# Mutating a nanobody against a rhodanese-like protein

The target, a rhodanese-like domain-containing protein from Butyricicoccus: MQIYRKTTQQMMADTRDKLILDLRKNREFRLGTIPGAVHIYWEDLQNQMQELPKDKPIYMMCYTGETSDEFAQWMQEHGWEAYSIEDGYRGFYRWQITQE

The starting nanobody: QVQLVESGGGLVQAGGSLRLSCAASGRTISNRAVGWFRQAQGKEREFVATISGSGGSTYYTNSVKGRFTISRDDATNTVYLQMNSLKPEDTAIYYCAALPRRESDRPELAGVYLYWGQGTQVTVSS

The two are predicted to dock like this:
Amino acid sequence: MQIYRKTTQQMMADTRDKLILDLRKNREFRLGTIPGAVHIYWEDLQNQMQELPKDKPIYMMCYTGETSDEFAQWMQEHGWEAYSIEDGYRGFYRWQITQE
Amino acid sequence: QVQLVESGGGLVQAGGSLRLSCAASGRTISNRAVGWFRQAQGKEREFVATISGSGGSTYYTNSVKGRFTISRDDATNTVYLQMNSLKPEDTAIYYCAALPRRESDRPELAGVYLYWGQGTQVTVSS
């Protein structure tokens, strides 16, 4: 069961107040990210975990989805409503070009 | 879910050897970097050794170089720490930990490791 993965389309359809995290390196974040995303490089995420809200959904993006999958699973086991964005930034880019 | 279980700890005289094992249950940890950390009573947890997900890169804290060897066996989903020439100052609880990915630029930092075992005691008597 992949309850921790969401597509970009599913994330955009989620109209609740939500937090979007970009877990990539700063250079990648600066070259383009999901609008409204907050940058936290994955190596820094666990040290900042206690600052993350447990009362709203958290969507995490990396380049391919692999690292964010692990964090989403771990965070759901520890009380966060956390999701990994399927296919990461590439998935977002593909969704974005279909919105013409 | 990933659970890590350490084994192989015990009481040994100085100069002796022990081999610790870190076995994963649940999802596999193959291709993830694994590290060993230790914590002596009253002290902070400190880095001991790490091995990359591929097994091609190892790194050791200075005080264990030449005495400790980290290795992995992906067929059994297990990482080992061979500890030779043990000293009383090696006495600690030893923890294995795994990254959420194959490698880190800073594998000596405990904060990059997402999954942790509960630890195994190593006691080295003089």

Each chain is numbered sequentially, not by an antibody scheme. All structures and outcomes here are computed, and experiments might disagree.

The site is largely helical, with acidic residues surrounding the target's aromatic Trp42, Phe71 and Trp74. The nanobody's CDR3 loop covers these rings, chiefly through Pro100, Val112 and Leu114, while Arg27 and Arg32 of CDR1 form salt bridges with target Glu70. Each trial mutates the best nanobody so far, called the parent.

## Trial 1: P100H, S104W, L114N

Relative to the parent, this CDR3 variant probably binds far worse, and it has no reliable pose. In the parent, Pro100 and Leu114 lie against target Phe71 and its neighbours, while Ser104 touches target Trp42. Polar replacements may suit this aromatic surface poorly, and tryptophan may crowd it, but the effects cannot be separated.

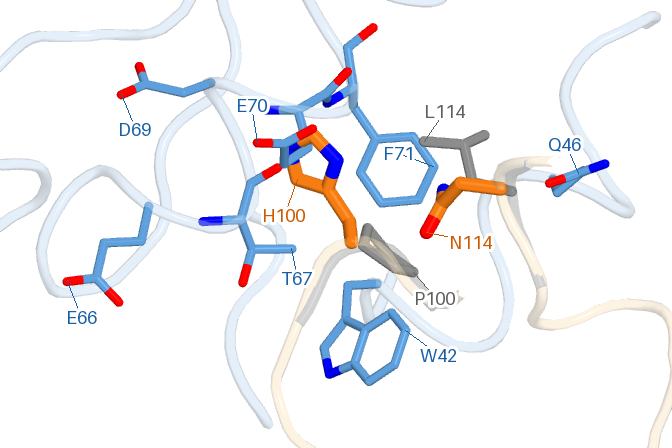
P100H and L114N overlaid on the parent's pose near target Trp42, Glu70 and Phe71, with old side chains gray, new ones orange and target residues blue. In every panel, a dashed line is a polar contact in that particular model; only those that persist from model to model count as bonds in the text.

## Trial 2: R27E, P100R, D105Y

Under these mutations, predicted binding is far worse, with no dependable pose. The parent's Arg27 pairs with target Glu70, which glutamate would tend to repel. Pro100's ring and Asp105's salt bridge to target Lys25 also go, so no single cause stands out.

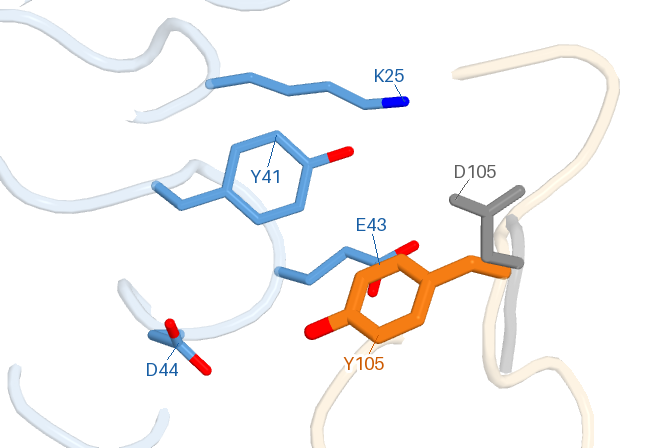
D105Y overlaid on the parent's pose beside target Lys25, Tyr41 and Glu43.

## Trial 3: G111Q

When G111Q is introduced into CDR3, predicted binding improves. Glycine only grazes the target, whereas glutamine's amide, both a donor and an acceptor, hydrogen-bonds to target Asp44, Asn47 and the Glu43 backbone. The backbone of Gln111 also bonds to target Gln46.

Nearby, binder Arg106 gains a salt bridge to target Asp44, and binder Tyr113 and Leu114 engage Gln46, suggesting that the surrounding loop settles too. This variant becomes the parent.

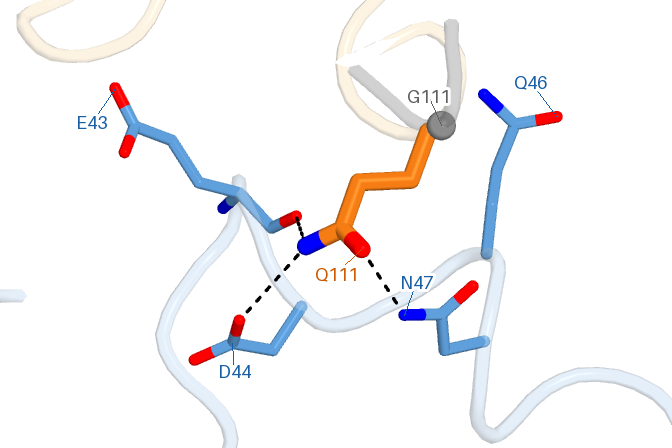
G111Q with target Glu43, Asp44, Gln46 and Asn47.

## Trial 4: Y113I

The predicted affinity conferred by Y113I trails the parent's by far, and no trustworthy pose emerges. Tyr113 bonds to target Gln46 through its backbone, which isoleucine shares, so the contacts do not explain the loss. The ring may support CDR3's shape.

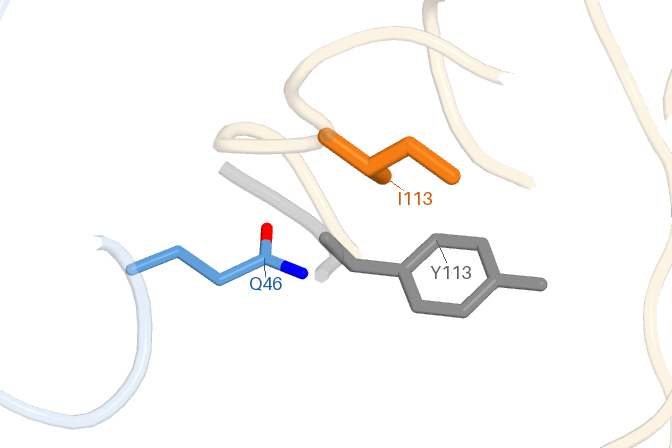
Y113I near target Gln46.

## Trial 5: D105S

Relative to the parent, D105S probably binds about the same. Aspartate pairs with target Lys25 but sits close to the like-charged Glu43. Serine gives up the salt bridge, keeps the backbone bond to Glu43 and adds a side-chain hydrogen bond to it. These effects plausibly cancel, and the parent stays.

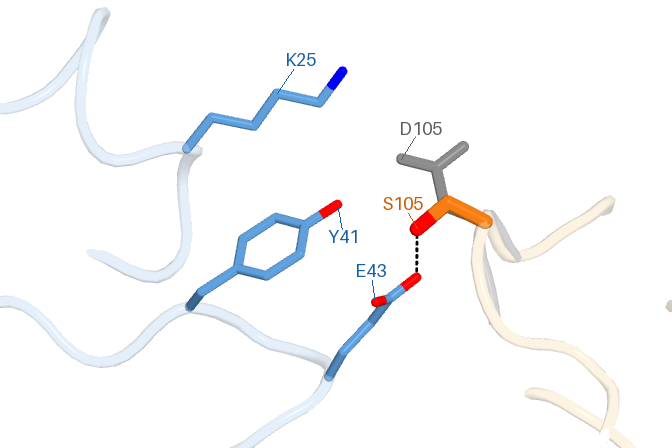
D105S with target Lys25, Tyr41 and Glu43.

## Trial 6: Y115I

Under Y115I, modelled binding is essentially unaffected. Tyrosine's hydrogen bond to target Glu70 disappears and isoleucine merely brushes Trp74, while binder Pro100 gains contact with target Thr67. The bond appears dispensable, but Tyr115 is retained.

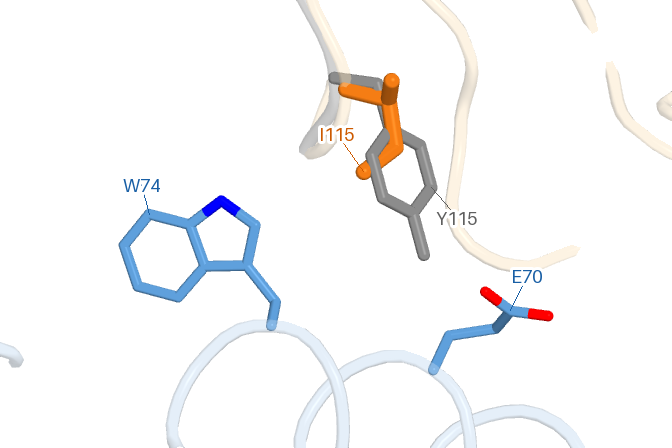
Y115I with target Glu70 and Trp74.

## Trial 7: L99S, A110E

When this CDR3 pair is introduced, predicted binding improves. Leu99 only skims target Trp42, neither new residue holds a steady contact, and binder Arg27 loses its hydrogen bond to target Gln73. The contacts leave the gain unexplained; loop conformation may be involved. Both mutations are carried forward.

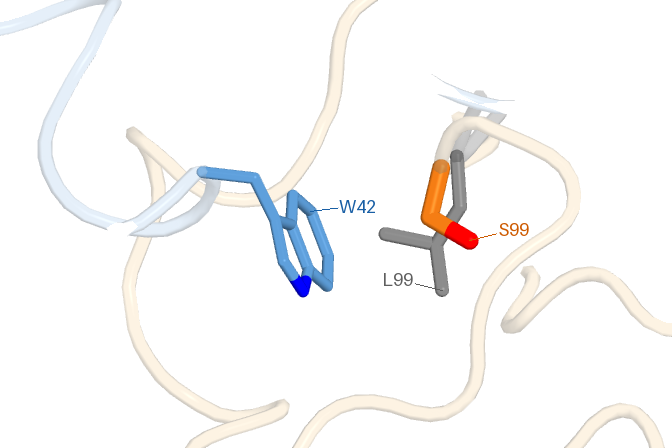
L99S near target Trp42.

## Trial 8: Q111L, Y115W

The computed affinity of this variant falls far below the parent's, and its pose is unreliable. Leucine cannot reproduce Gln111's side-chain hydrogen bonds to target Asp44 and Asn47. That is a likely cause, although replacing Tyr115 with a bulkier ring near target Glu70 may contribute.

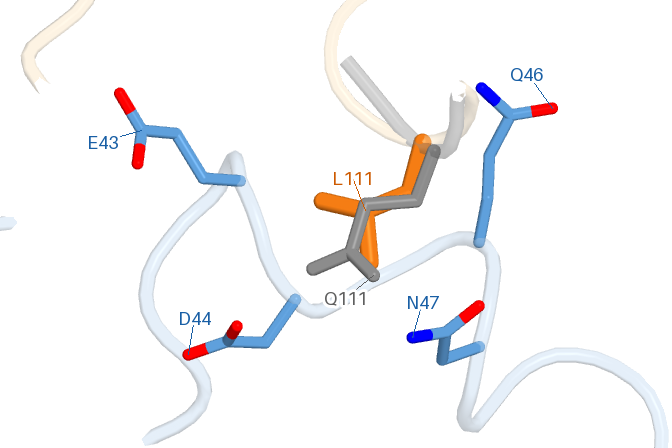
Q111L overlaid on the parent's pose among target Glu43, Asp44, Gln46 and Asn47.

## Trial 9: V112M

Relative to the parent, V112M probably binds far worse. Valine rests against target Trp42 and Glu43; methionine keeps only Glu43. Binder Gln111 and Leu114 also lose contacts with target Gln46, suggesting that the longer side chain displaces this stretch of CDR3.

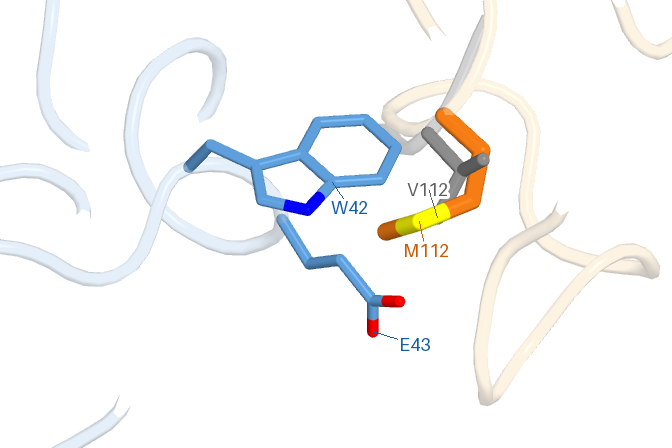
V112M with target Trp42 and Glu43.

## Trial 10: R106L

Under R106L, predicted binding is far worse, with no credible pose. Arginine forms salt bridges with target Glu43 and Asp44. Leucine offers these carboxylates neither charge nor side-chain hydrogen bonds, which probably explains the loss.

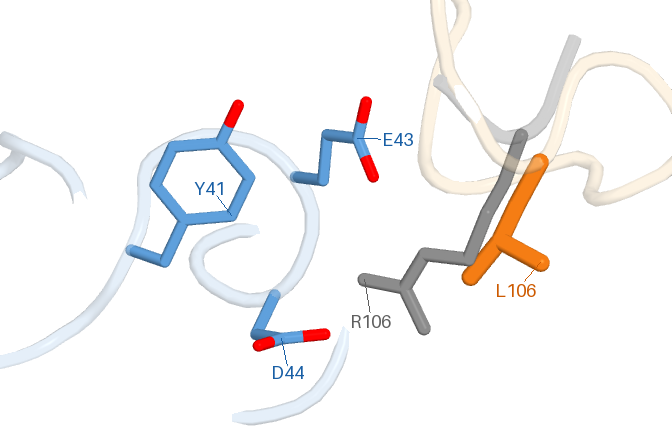
R106L overlaid on the parent's pose near target Tyr41, Glu43 and Asp44.

## Trial 11: R32G, R106S

When both arginines are replaced, modelled binding is greatly weakened and the pose becomes uncertain. Arg32 can no longer pair with target Glu70, nor Arg106 with Glu43 and Asp44. Given trial 10, losing Arg106 might alone suffice.

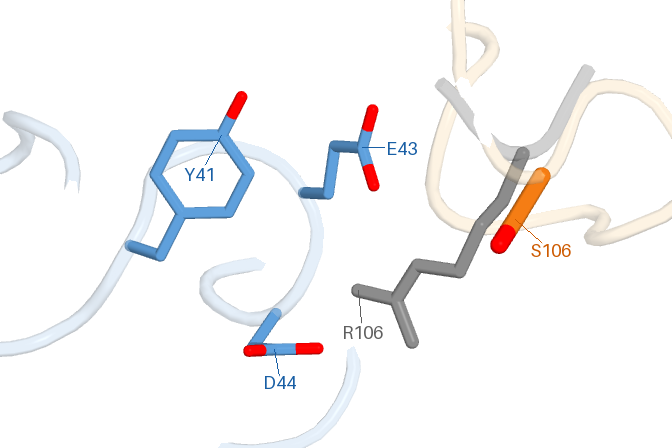
R106S overlaid on the parent's pose near target Tyr41, Glu43 and Asp44.

## Trial 12: R32H, R101S, S104A

The predicted affinity conferred by these mutations exceeds the parent's. His32 lies against target Glu70 in place of a salt bridge. Ser101 trades arginine's backbone bond to Glu70 for packing on target Trp42, and Ala104 stays on that ring while giving up serine's hydrogen bond to Glu43.

Elsewhere, binder Arg27 regains target Gln73, Pro100 reaches Thr67, and framework residue Gln1 makes a backbone bond to Glu77. Smaller side chains may let the loops seat more closely, though no mutation can be credited individually. All three enter the parent.

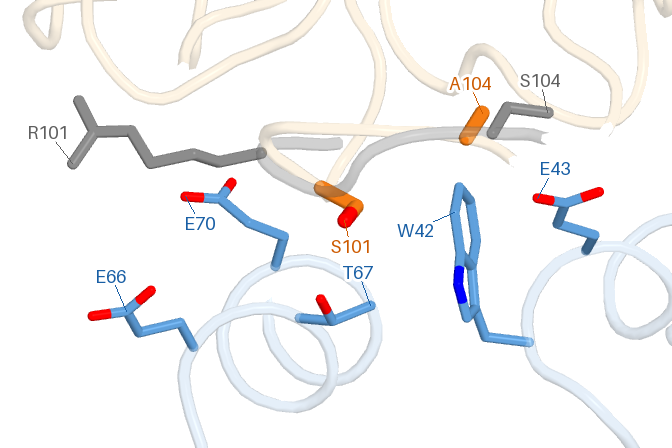
R101S and S104A with target Trp42, Glu43, Glu66, Thr67 and Glu70.

## Trial 13: A104K, R106K

Relative to the parent, this pair probably binds far worse. Lys104 still touches target Trp42, but Lys106 hardly reaches Glu43 and loses arginine's salt bridges to Glu43 and Asp44. Positive charge alone seems insufficient: arginine's longer reach and broad guanidinium group may matter. The extra bulk at 104 could also contribute.

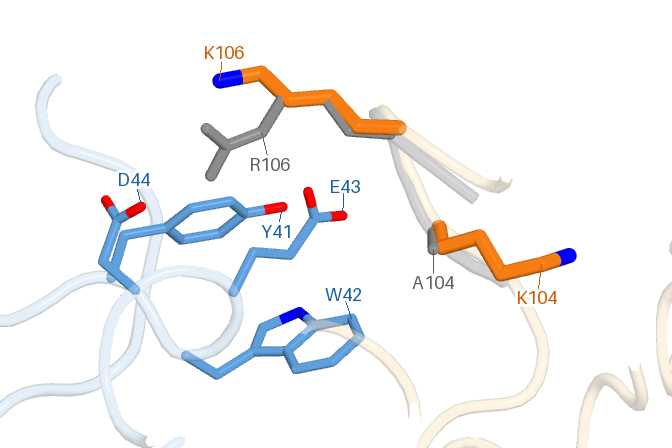
A104K and R106K with target Tyr41, Trp42, Glu43 and Asp44.

## Trial 14: P100G

Under P100G, predicted binding is worse and the nanobody adopts a different pose. Proline nestles among target Trp42, Thr67, Glu70 and Phe71; glycine instead makes a backbone hydrogen bond to Gln48. The ring probably supplies both packing and loop rigidity.

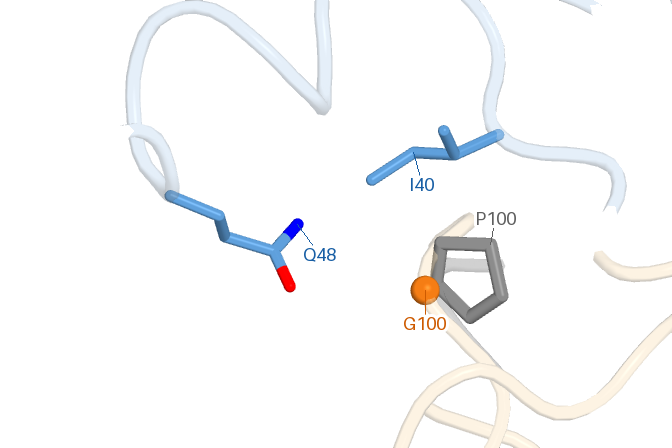
P100G near target Ile40 and Gln48, with the parent overlaid on the new pose.

## Trial 15: S101R, R102S, Q111R

When these mutations are introduced, computed binding is weakened. Arg101 adds contact with target Thr67, and Arg111 forms a salt bridge with Asp44. However, glutamine's hydrogen bond to Asn47 goes, Ser102 gives up a salt bridge to Glu66, and binder Arg27 and Pro100 release Gln73 and Thr67, respectively. The new contacts apparently fail to offset these losses.

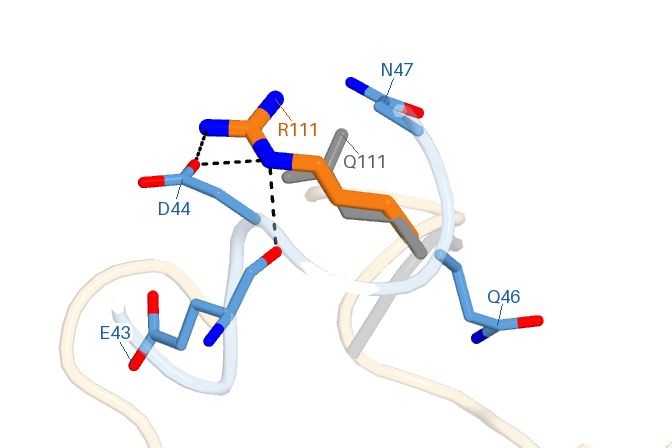
Q111R with target Glu43, Asp44, Gln46 and Asn47.

## Trial 16: E103T

The predicted affinity conferred by E103T roughly equals the parent's. Both side chains only graze target Trp42, so this CDR3 position seems peripheral. Binder Gln1 loses its backbone bond to target Glu77 at no evident cost. The parent is unchanged.

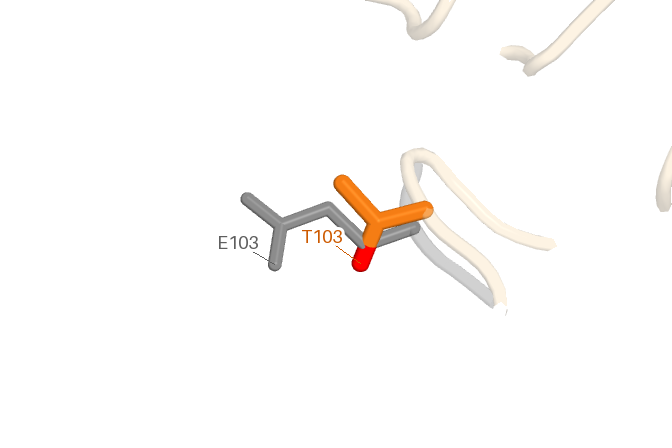
E103T, with no target residue near enough to draw.

## Trial 17: S99W, E103D

Relative to the parent, this variant probably binds far worse. Trp99 packs against target Trp42, which serine only skims, and Asp103 remains peripheral. Binder Gln1 and Arg27 lose hydrogen bonds to target Glu77 and Gln73. Since position 103 accepts threonine, the bulky tryptophan is the likelier cause, perhaps by distorting CDR3.

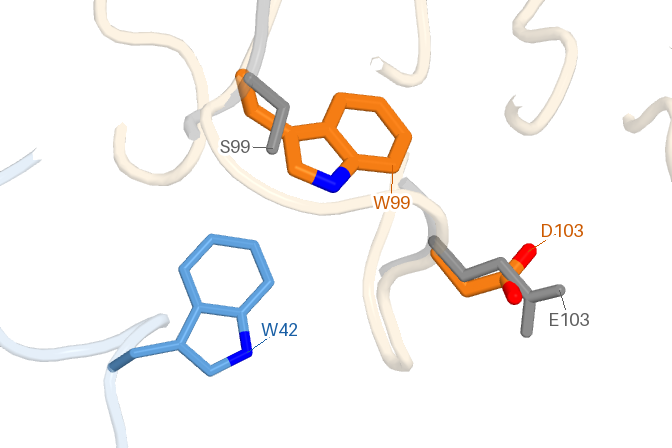
S99W and E103D near target Trp42.

## Trial 18: S99F, S101P, E110G

Under these mutations, modelled binding is far worse. Phe99 finds no lasting contact, Gly110 remains marginal, and Pro101 leaves target Trp42 for Thr67 and Glu70. Binder Pro100 loses target Phe71, and Arg27 loses Gln73. Any of the three mutations could be reshaping the loop.

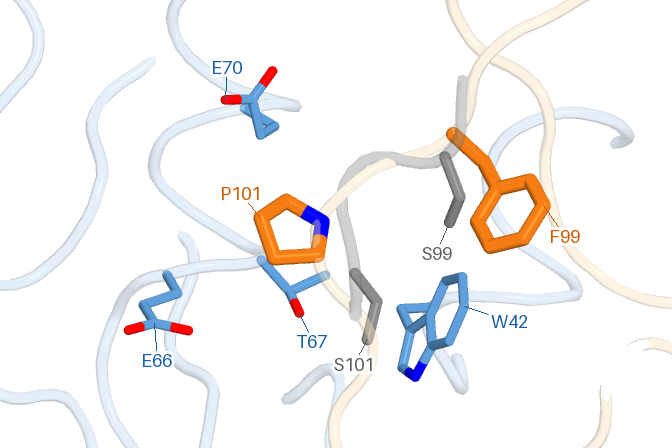
S99F and S101P with target Trp42, Glu66, Thr67 and Glu70.

## The resulting nanobody

The best design comes from trial 12 and carries R32H, L99S, R101S, S104A, A110E and G111Q. It is predicted to bind far better than the starting nanobody, with a confidently modelled interface.

Its sequence: QVQLVESGGGLVQAGGSLRLSCAASGRTISNHAVGWFRQAQGKEREFVATISGSGGSTYYTNSVKGRFTISRDDATNTVYLQMNSLKPEDTAIYYCAASPSREADRPELEQVYLYWGQGTQVTVSS

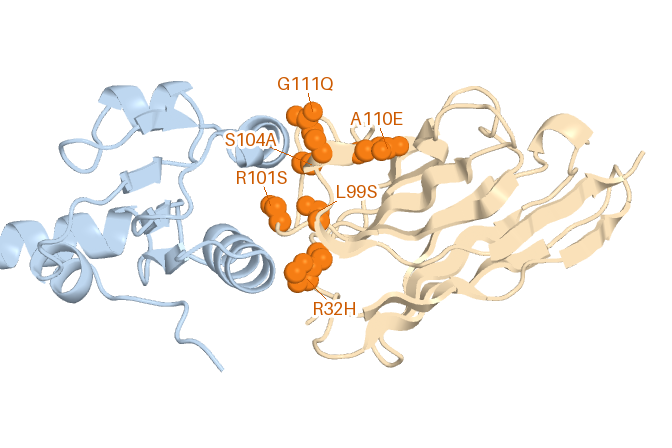
The final complex, with the target pale blue, the nanobody pale orange and mutated side chains as orange spheres.

## What the target wants

The predictions favor compact nonpolar side chains on the target's aromatic surface: binder Pro100 against Trp42 and Phe71, and Val112 against Trp42. Leu114 covers Phe71 and Trp74, though it is never mutated alone. At the polar patch, they favor arginine at 106 for target Glu43 and Asp44, and glutamine at 111 for Asp44 and Asn47. Tyr113 is best kept, possibly for structural reasons.

With less certainty, they favor small residues at binder positions 99, 101 and 104, and retaining Arg27 and Arg102 opposite target Glu70 and Glu66. Positions 103, 105 and 115 each tolerate a substitution without gain.

The changes to avoid are replacing Pro100, Arg106 or Tyr113, lengthening Val112, removing Gln111's amide, and probably placing an aromatic residue at 99. A new contact does not guarantee better predicted binding, especially when established ones are lost.